Biochemist: The target is thioredoxin 2 from Pseudomonadota, possibly one domain of it, and the binder is a nanobody. Residues are numbered sequentially along each chain.
Target sequence: MDTLRQIVCTGCGVANRIAAGKDTTAARCGQCHTLLVTGAPVDVDDTAFANHLKHTKGPVLVDVWAPWCGPCRTMAPHFAQAARDFAGQAVFLKLDADRNGAPARLGVRGIPALILFNDGNEIARQAGVMTSAAVGAWIRSSLPSATSRTQP
Starting nanobody: QVQLQESGGGLVQAGGSLRLSCAASGSDIHDAPMGWYRQAPGKEREFVATIGRYRFIIYADSVKGRFTISRDNAKNTVYLQMNSLKPEDTAVYYCAVAQGYDFGDLDSVDYWGQGTQVTVSS

The predicted pose of the binder on its target:
């Protein structure tokens, strides 16, 4: 997977472009100077979620969850591990379905739900608890490969 | 450990309205989603609607726009306002608590009420 070259700052919400060849995992926000990549999921509300989808170029994975959801709590450490594993390659967001409206607009019918976006467009979704290894495999199988889907 | 008591069922003419109530008591009900399922004679029990504590609401497609689920968290009571009722809505309506990821999967329901009959005459 390619490293991200445009990322929303989790500290201030400003979109940042990262020059080709720069280490994305060391990059800092040009406005507020916080690290752009933390290797951890980011809790977002509706506004921040939309901002990430609009401005992130590359994969964004959202865990749609709620505090009362037992399986969601089981999922949480796996989602966090996957966020570490894909640091700089994908953005990992947590969106509370009981506090936000976007899950309903996305047609989420149960939680936890993982939804994968690429360049702001939904490309896959998966219901239920997944291990970090399963999340990683699912991300790779759902995204266009770096070699592209070259025809024979 | 959770007791669910439904009320508000009855007989109503097509086009009419009913409001169902379900009061929950017992341990392990804090913030849990509460919802409604229904079973018509000779059919499998099916999902109708569920509501979380704040903004989480899901409806079955067959009832969207006609049914409204709401919740009084202080009373641990969920309500189902059923408008524009059709004979096809005739069923026993069950209150339920489910924490699963697929509310249409009956195995994901943790607790069931006893049910209340709704009959819609044509």
């Amino acid at each position: 997977m390619d490293t991200l070259r445009q990322i929303v700052c989790t500290g201030c919400g400003v979109a940042n472009r990262i020059a080709a060849g720069k280490d994305t995992t060391a990059a800092r926000c040009g406005q507020c100077h916080t690290l752009l990549v933390t290797g951890a999921p980011v809790d977002v509300d509706d506004t921040a979620f939309a901002n990430h989808l609009k401005h992130t170029k590359g994969p964004v994975l959202v865990d749609v969850w709620a505090p009362w959801c037992g399986p969601c709590r089981t999922m949480a450490p796996h989602f966090a591990q996957a966020a570490r594993d894909f640091a700089g390659q994908a953005v990992f967001l947590k969106l509370d379905a009981d506090r936000n409206g976007a899950p309903a607009r996305l047609g989420v019918r149960g939680i936890p739900a993982l939804i994968l976006f690429n360049d702001g467009n939904e490309i896959a979704r998966q219901a239920g608890v997944m291990t970090s290894a399963a999340v990683g495999a699912w991300i790779r199988s759902s995204l266009p490969s770096a070699t592209s889907r070259t025809q024979p | 450990q959770v007791q669910l008591q439904e009320s508000g069922g009855g007989l109503v003419q097509a086009g009419g309205s009913l409001r169902l109530s379900c009061a929950a008591s017992g341990s392990d009900i804090h913030d849990a989603p509460m919802g409604w399922y229904r079973q018509a004679p000779g059919k499998e029990r099916e999902f109708v609607a569920t509501i979380g504590r704040y903004r989480f609401i899901i409806y079955a497609d067959s009832v969207k726009g006609r049914f409204t689920i709401s919740r009084d968290n202080a009373k641990n009571t969920v309500y189902l306002q059923m408008n524009s009722l059709k004979p096809e809505d005739t069923a026993v309506y069950y209150c339920a608590v489910a924490q699963g990821y697929d509310f249409g999967d009956l195995d994901s329901v943790d607790y069931w009420g006893q049910g209340t009959q709704v009959t819609v005459s044509s």
Structures and outcomes alike are computed: a prediction model's view of the interface, not a binding assay, decides how each mutant fares. The first substitution is P33R, in CDR1. What does a long, charged side chain do there?

Structural biologist: P33R is predicted to weaken binding. In the incumbent, binder P33 packs against target W68. With R33 the model settles on no reliable placement, so there are no new contacts to read. A likely reason is that a bulky, charged group suits the spot beside that tryptophan less well than a compact, nonpolar one. The starting design remains the incumbent.

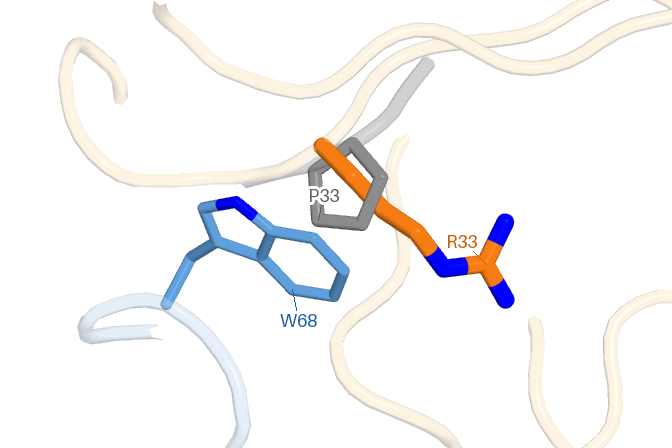
P33R close-up with target W68: old side chain gray, new one orange, target residues blue. Each close-up shows one of several predicted models, with close polar atoms joined by dashes; only those that persist from model to model count as bonds in the text.

Biochemist: Next come two CDR2 substitutions together, G52L and Y59L. One adds a side chain where there was none, and the other swaps an aromatic for an aliphatic.

Structural biologist: That double mutant is a far poorer predicted binder. Before the change, G52 only grazes target D98, while the backbone of Y59 hydrogen-bonds to target R109. Afterwards neither leucine can be placed with confidence. Bulk at 52 may be part of the problem, but the pair doesn't show which substitution does the harm. Neither is kept.

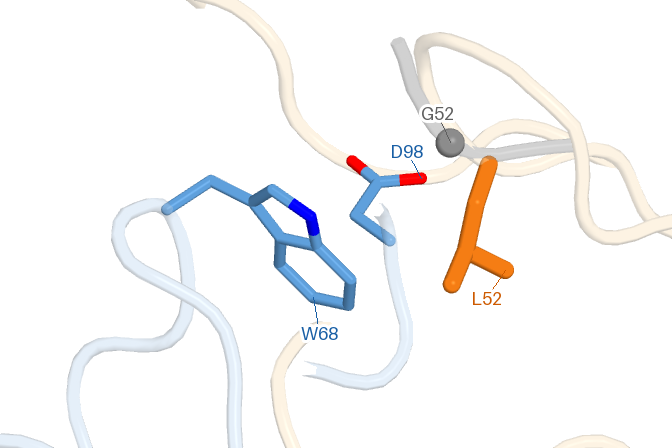
G52L close-up, with target W68 and D98.

Biochemist: What about D31N in CDR1 together with Y101G in CDR3? The first removes a negative charge, the second a whole aromatic side chain.

Structural biologist: Together they are predicted to strengthen binding. D31 packs on target W68, and N31 makes only slight contact with it. Y101 packs on target I111 and G128 and pairs backbone to backbone with I111; G101 keeps that hydrogen bond but loses the packing. On contacts alone this looks like a loss, so they don't explain the gain, and the credit can't be divided. N31 and G101 both enter the incumbent.

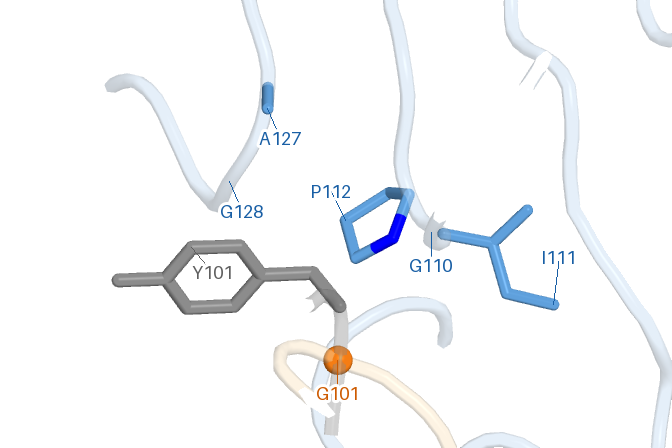
Y101G close-up, with target G110, I111, P112, A127 and G128.

Biochemist: Now R55I and I58V, both in CDR2. The first trades a positive charge for a greasy side chain, and the second trims an aliphatic one slightly.

Structural biologist: The pair is predicted to destabilize the complex severely. R55 forms a salt bridge with target D46, packs on D98, R99 and N100, and hydrogen-bonds to D98 through its backbone. I58 packs on target R109. The mutant has no dependable pose, so the fate of these contacts is unknown. Losing the charge pair with D46 is one possible cause, the smaller side chain at 58 another, and this mutant can't separate them. The incumbent stands.

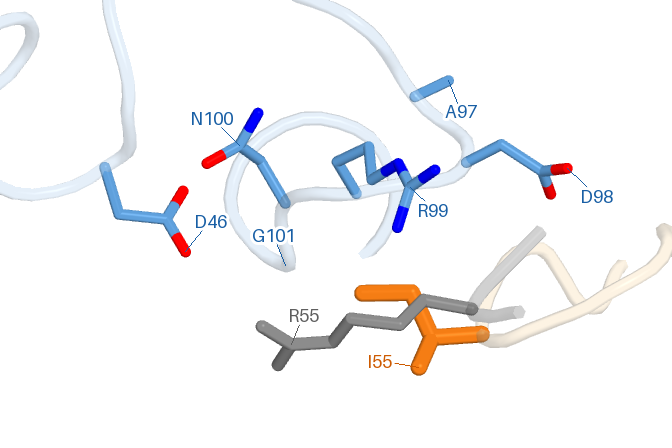
R55I close-up, with target D46, A97, D98, R99, N100 and G101.

Biochemist: P33I and G52D come as a pair, joining CDR1 and CDR2: a branched aliphatic at 33 and an acid at 52.

Structural biologist: A large predicted loss. P33 packs on target W68, and G52 lies lightly against W68 and D98. The model finds no trustworthy arrangement for the mutant. An acid so near target D98 would probably be repelled, though I33 could also contribute. Both positions stay as they were.

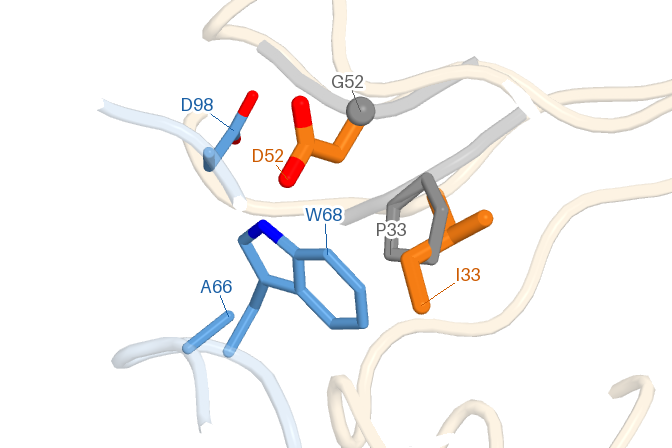
G52D and P33I, laid onto the earlier design's pose, with target A66, W68 and D98.

Biochemist: F103W, in CDR3, swaps one aromatic for a larger one. Does the extra surface help?

Structural biologist: No, it is predicted to diminish binding greatly. F103 has only light contact with target W68 and R109 in the incumbent, whereas W103 packs on W68, R109 and I111. Meanwhile F56, in the binder's CDR2, loses its packing on target I111. Perhaps the larger ring takes space that F56 was using. F103 is retained.

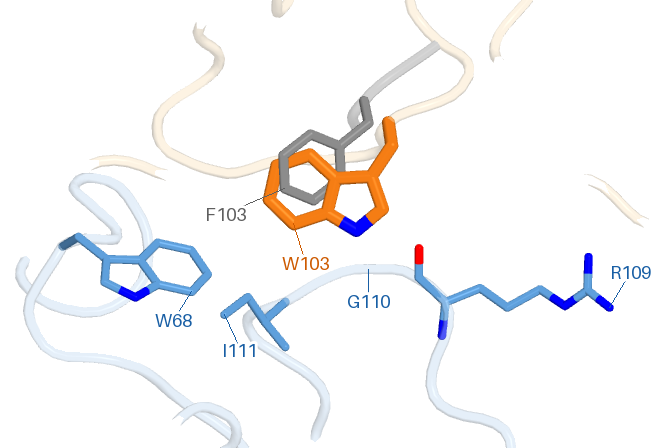
F103W close-up, with target W68, R109, G110 and I111.

Biochemist: Then F56 itself, in CDR2. F56H keeps a ring but makes it smaller and more polar.

Structural biologist: F56H is a much poorer predicted binder. F56 packs on target W68, A97, D98 and I111, and its backbone hydrogen-bonds to D98. H56 can't be placed confidently. The likely reason is polarity: a histidine gives up greasy surface that W68, A97 and I111 can use. The incumbent keeps F56.

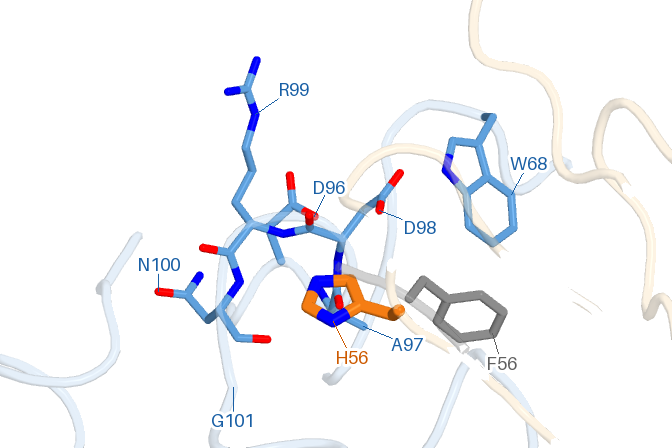
F56H, laid onto the earlier design's pose, with target W68, D96, A97, D98, R99, N100 and G101.

Biochemist: Back in CDR1, P33A replaces proline with a smaller nonpolar residue.

Structural biologist: P33A is predicted to boost binding. A33 still packs on target W68, just as P33 does, so the listed contacts don't account for the gain. A small nonpolar side chain evidently suits the model here. A33 joins N31 and G101 in the incumbent.

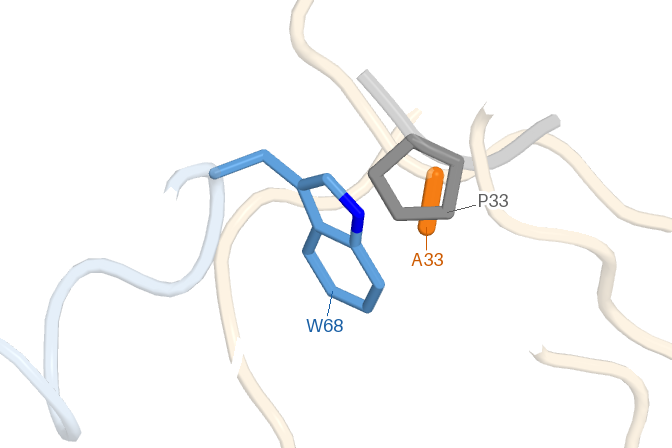
P33A close-up, with target W68.

Biochemist: The next mutant combines N31D, which restores the original CDR1 acid, with F103L in CDR3.

Structural biologist: This pair is predicted to weaken binding drastically. N31 has slight contact with target W68, and F103 now packs on that same tryptophan. Neither replacement has a reliable pose. Leucine may be a poorer partner for W68 because it lacks an aromatic ring, but the returning charge at 31 can't be ruled out. N31 and F103 stay.

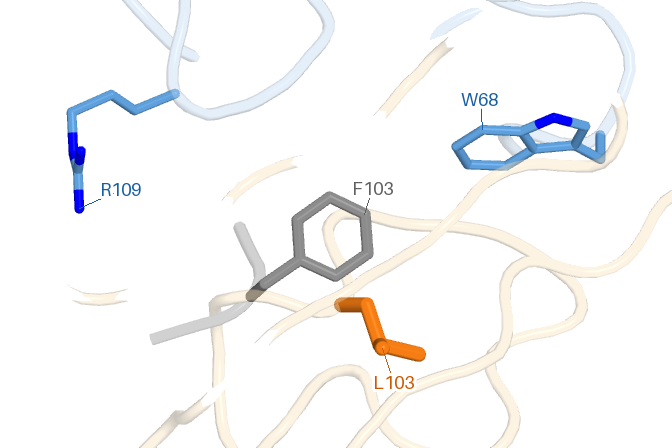
F103L, laid onto the earlier design's pose, with target W68 and R109.

Biochemist: Y59F in CDR2 removes just a hydroxyl. Is it missed?

Structural biologist: Apparently not: predicted binding is about the same. The backbone of Y59 hydrogen-bonds to target R109, while F59 only skims that residue. The hydroxyl has no recorded role, and the model seems to tolerate the weaker contact. With no gain to justify a change, Y59 remains.

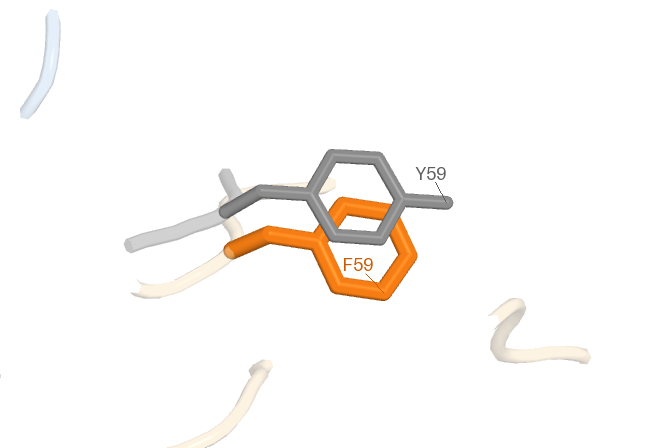
Y59F close-up, with no target residue near enough to be drawn.

Biochemist: Q99I, in CDR3, exchanges a polar side chain for an aliphatic one.

Structural biologist: Q99I is a poorer predicted binder. Q99 and I99 make the same backbone-to-backbone hydrogen bond with target G70, so the difference must lie elsewhere. One possibility is that this position prefers a polar side chain. Q99 is kept.

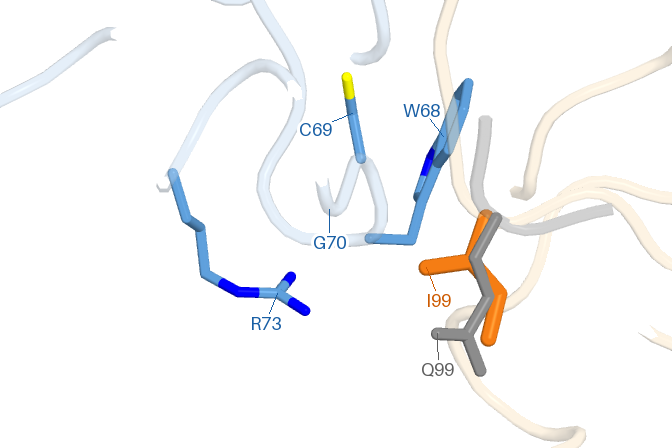
Q99I close-up, with target W68, C69, G70 and R73.

Biochemist: Y54F is another hydroxyl removal in CDR2.

Structural biologist: It leaves the predicted strength of binding essentially unchanged. Y54 and F54 both hydrogen-bond to target D98 through the backbone and pack on D98 and R99. The aromatic ring is preserved, which probably explains the small effect. Y54 stays in the incumbent.

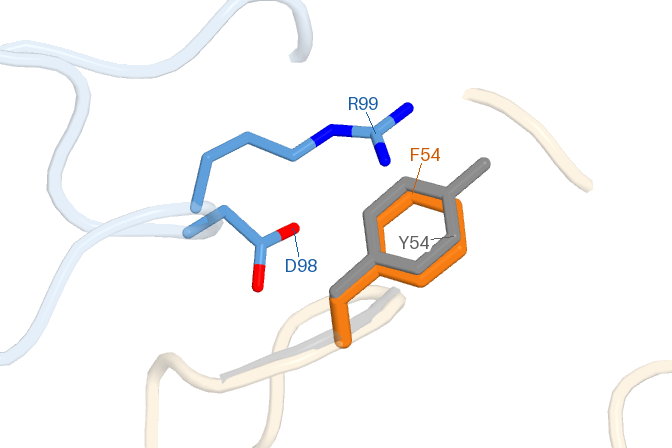
Y54F close-up, with target D98 and R99.

Biochemist: What if CDR2 gains two positive charges, with G52K and Y54K?

Structural biologist: The double mutant is predicted to destabilize the complex badly. G52 lightly touches target W68 and D98, while Y54 packs on D98 and R99 and has its backbone bond to D98. The lysines have no confident placement. Attraction to D98 might have been hoped for, but target R99 is also close and would repel them. The two effects can't be separated, and neither lysine is carried forward.

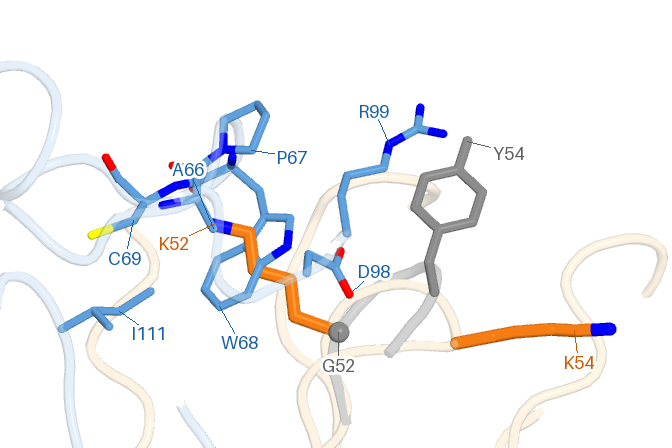
Y54K and G52K, laid onto the earlier design's pose, with target A66, P67, W68, C69, D98, R99 and I111.

Biochemist: G52A tests position 52 alone, with the smallest possible side chain.

Structural biologist: Even so, the predicted loss is large. A52 packs on target W68, where G52 had only brushed it, and F103 gains contacts with R109 and G110. Against that, F56 loses its packing on I111, Y59 its backbone bond to R109, and D61 its salt bridge with R109. Even one methyl group may be too much here, shifting the binder off better contacts. G52 stays.

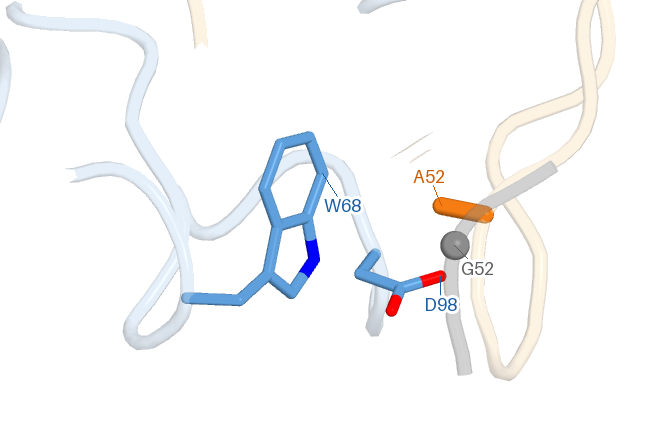
G52A close-up, with target W68 and D98.

Biochemist: R55I returns, now paired with Q99N in CDR3, which shortens a polar side chain.

Structural biologist: This pair is predicted to stabilize the complex. I55 gives up the salt bridge with target D46 but keeps its packing on D98, R99 and N100 and its backbone bonds to D98. N99 preserves the backbone bond to G70. So the D46 salt bridge looks dispensable, though the gain can't be assigned to either substitution. I55 and N99 both enter the incumbent.

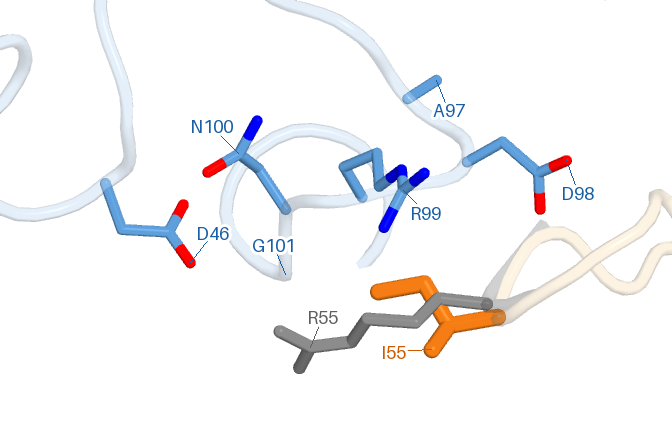
R55I close-up, with target D46, A97, D98, R99, N100 and G101.

Biochemist: F56L comes with A98G, a CDR3 change at a residue without steady target contact.

Structural biologist: The mutant is predicted to bind less well. L56 keeps the packing on target W68, A97 and D98 and the backbone bond to D98, but loses I111. F103 gains packing on R109, which doesn't compensate. The smaller, non-aromatic side chain at 56 is a plausible cause, though A98G may contribute. Neither is adopted.

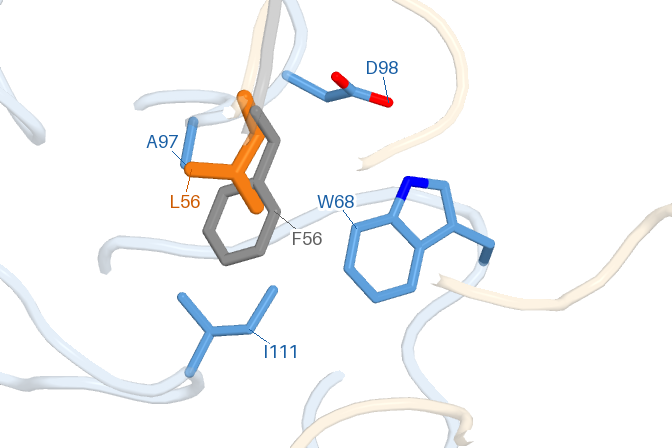
F56L close-up from the mutant with A98G, with target W68, A97, D98 and I111.

Biochemist: And F56L with I29V, a slight trim in CDR1, also away from the target?

Structural biologist: Again a predicted loss. L56 shows the same missing contact with target I111. Binder K64 also moves away from the like-charged R109, which ought to help if anything. F56L is common to both pairs, which makes it the leading suspect, but it is never tested alone. F56 and I29 remain.

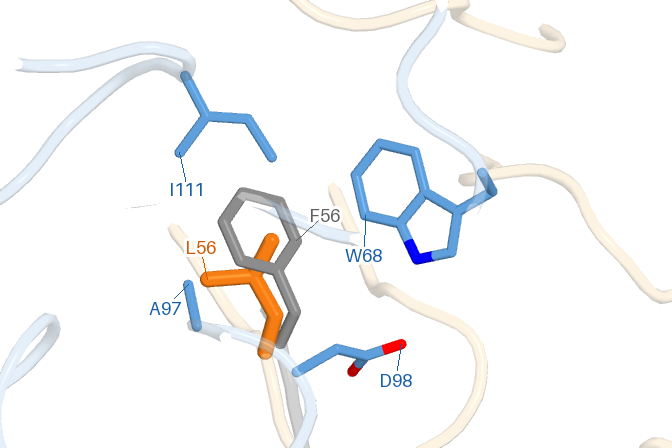
F56L close-up from the mutant with I29V, with target W68, A97, D98 and I111.

Biochemist: Last, Y54E puts an acid in CDR2 in place of the aromatic.

Structural biologist: Predicted binding barely shifts. Y54 packs on target D98 and R99, hydrogen-bonds to R99, and bonds to D98 through its backbone. E54 keeps the backbone bond and the D98 packing but loses its listed contacts with R99. Repulsion from D98 and attraction to R99 may roughly cancel. Y54 stays, so the incumbent from R55I and Q99N is the overall best, a far better predicted binder than the start. It carries D31N, P33A, R55I, Q99N and Y101G.
Final design: QVQLQESGGGLVQAGGSLRLSCAASGSDIHNAAMGWYRQAPGKEREFVATIGRYIFIIYADSVKGRFTISRDNAKNTVYLQMNSLKPEDTAVYYCAVANGGDFGDLDSVDYWGQGTQVTVSS

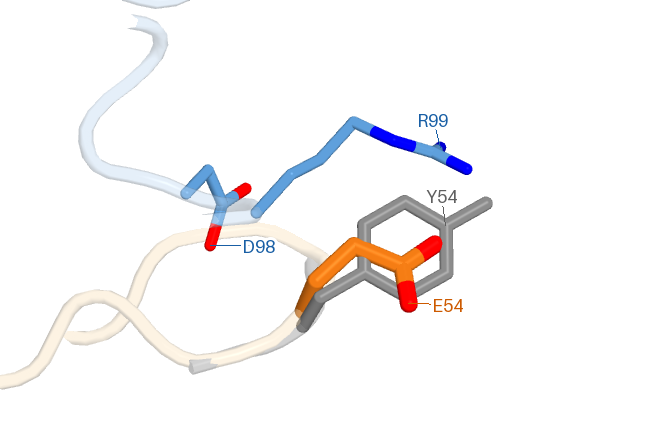
Y54E close-up, with target D98 and R99.



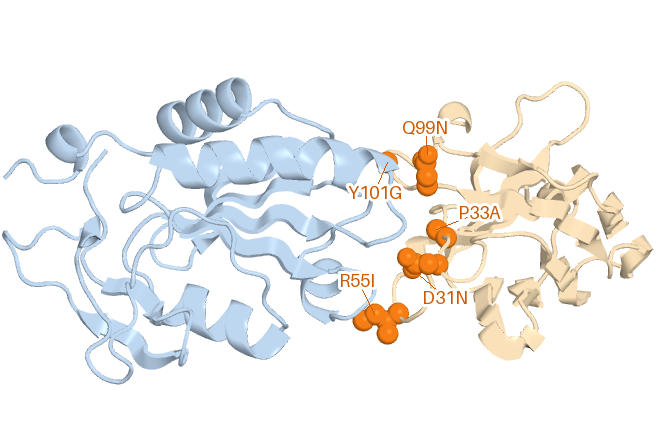
The whole final complex, target pale blue and binder pale orange, with side chains that differ from the start as orange spheres.

Biochemist: So what does this target want from a binder?

Structural biologist: The predictions favor a nonpolar, aromatic centre around target W68 and I111. F56 is the clearest anchor: histidine fails there, and leucine appears only in losing pairs. At 103 they favor phenylalanine; tryptophan is too much, and leucine fails in a pair. Position 33 wants something small and nonpolar, with alanine ahead of proline, and arginine is best avoided.

Position 52 should stay glycine, since even alanine costs a lot. Position 54 is forgiving, accepting tyrosine, phenylalanine or glutamate, while lysine is tried only in a failed pair. Y59 can become phenylalanine, but leucine is doubtful.

The loop's backbone bonds to target D98 are worth preserving, as is D61's salt bridge with R109. At 55, isoleucine works alongside N99 but not alongside V58, so I58 is the safer choice. At 99, polar residues look better than isoleucine. N31 and G101 succeed together, and their separate merits remain open.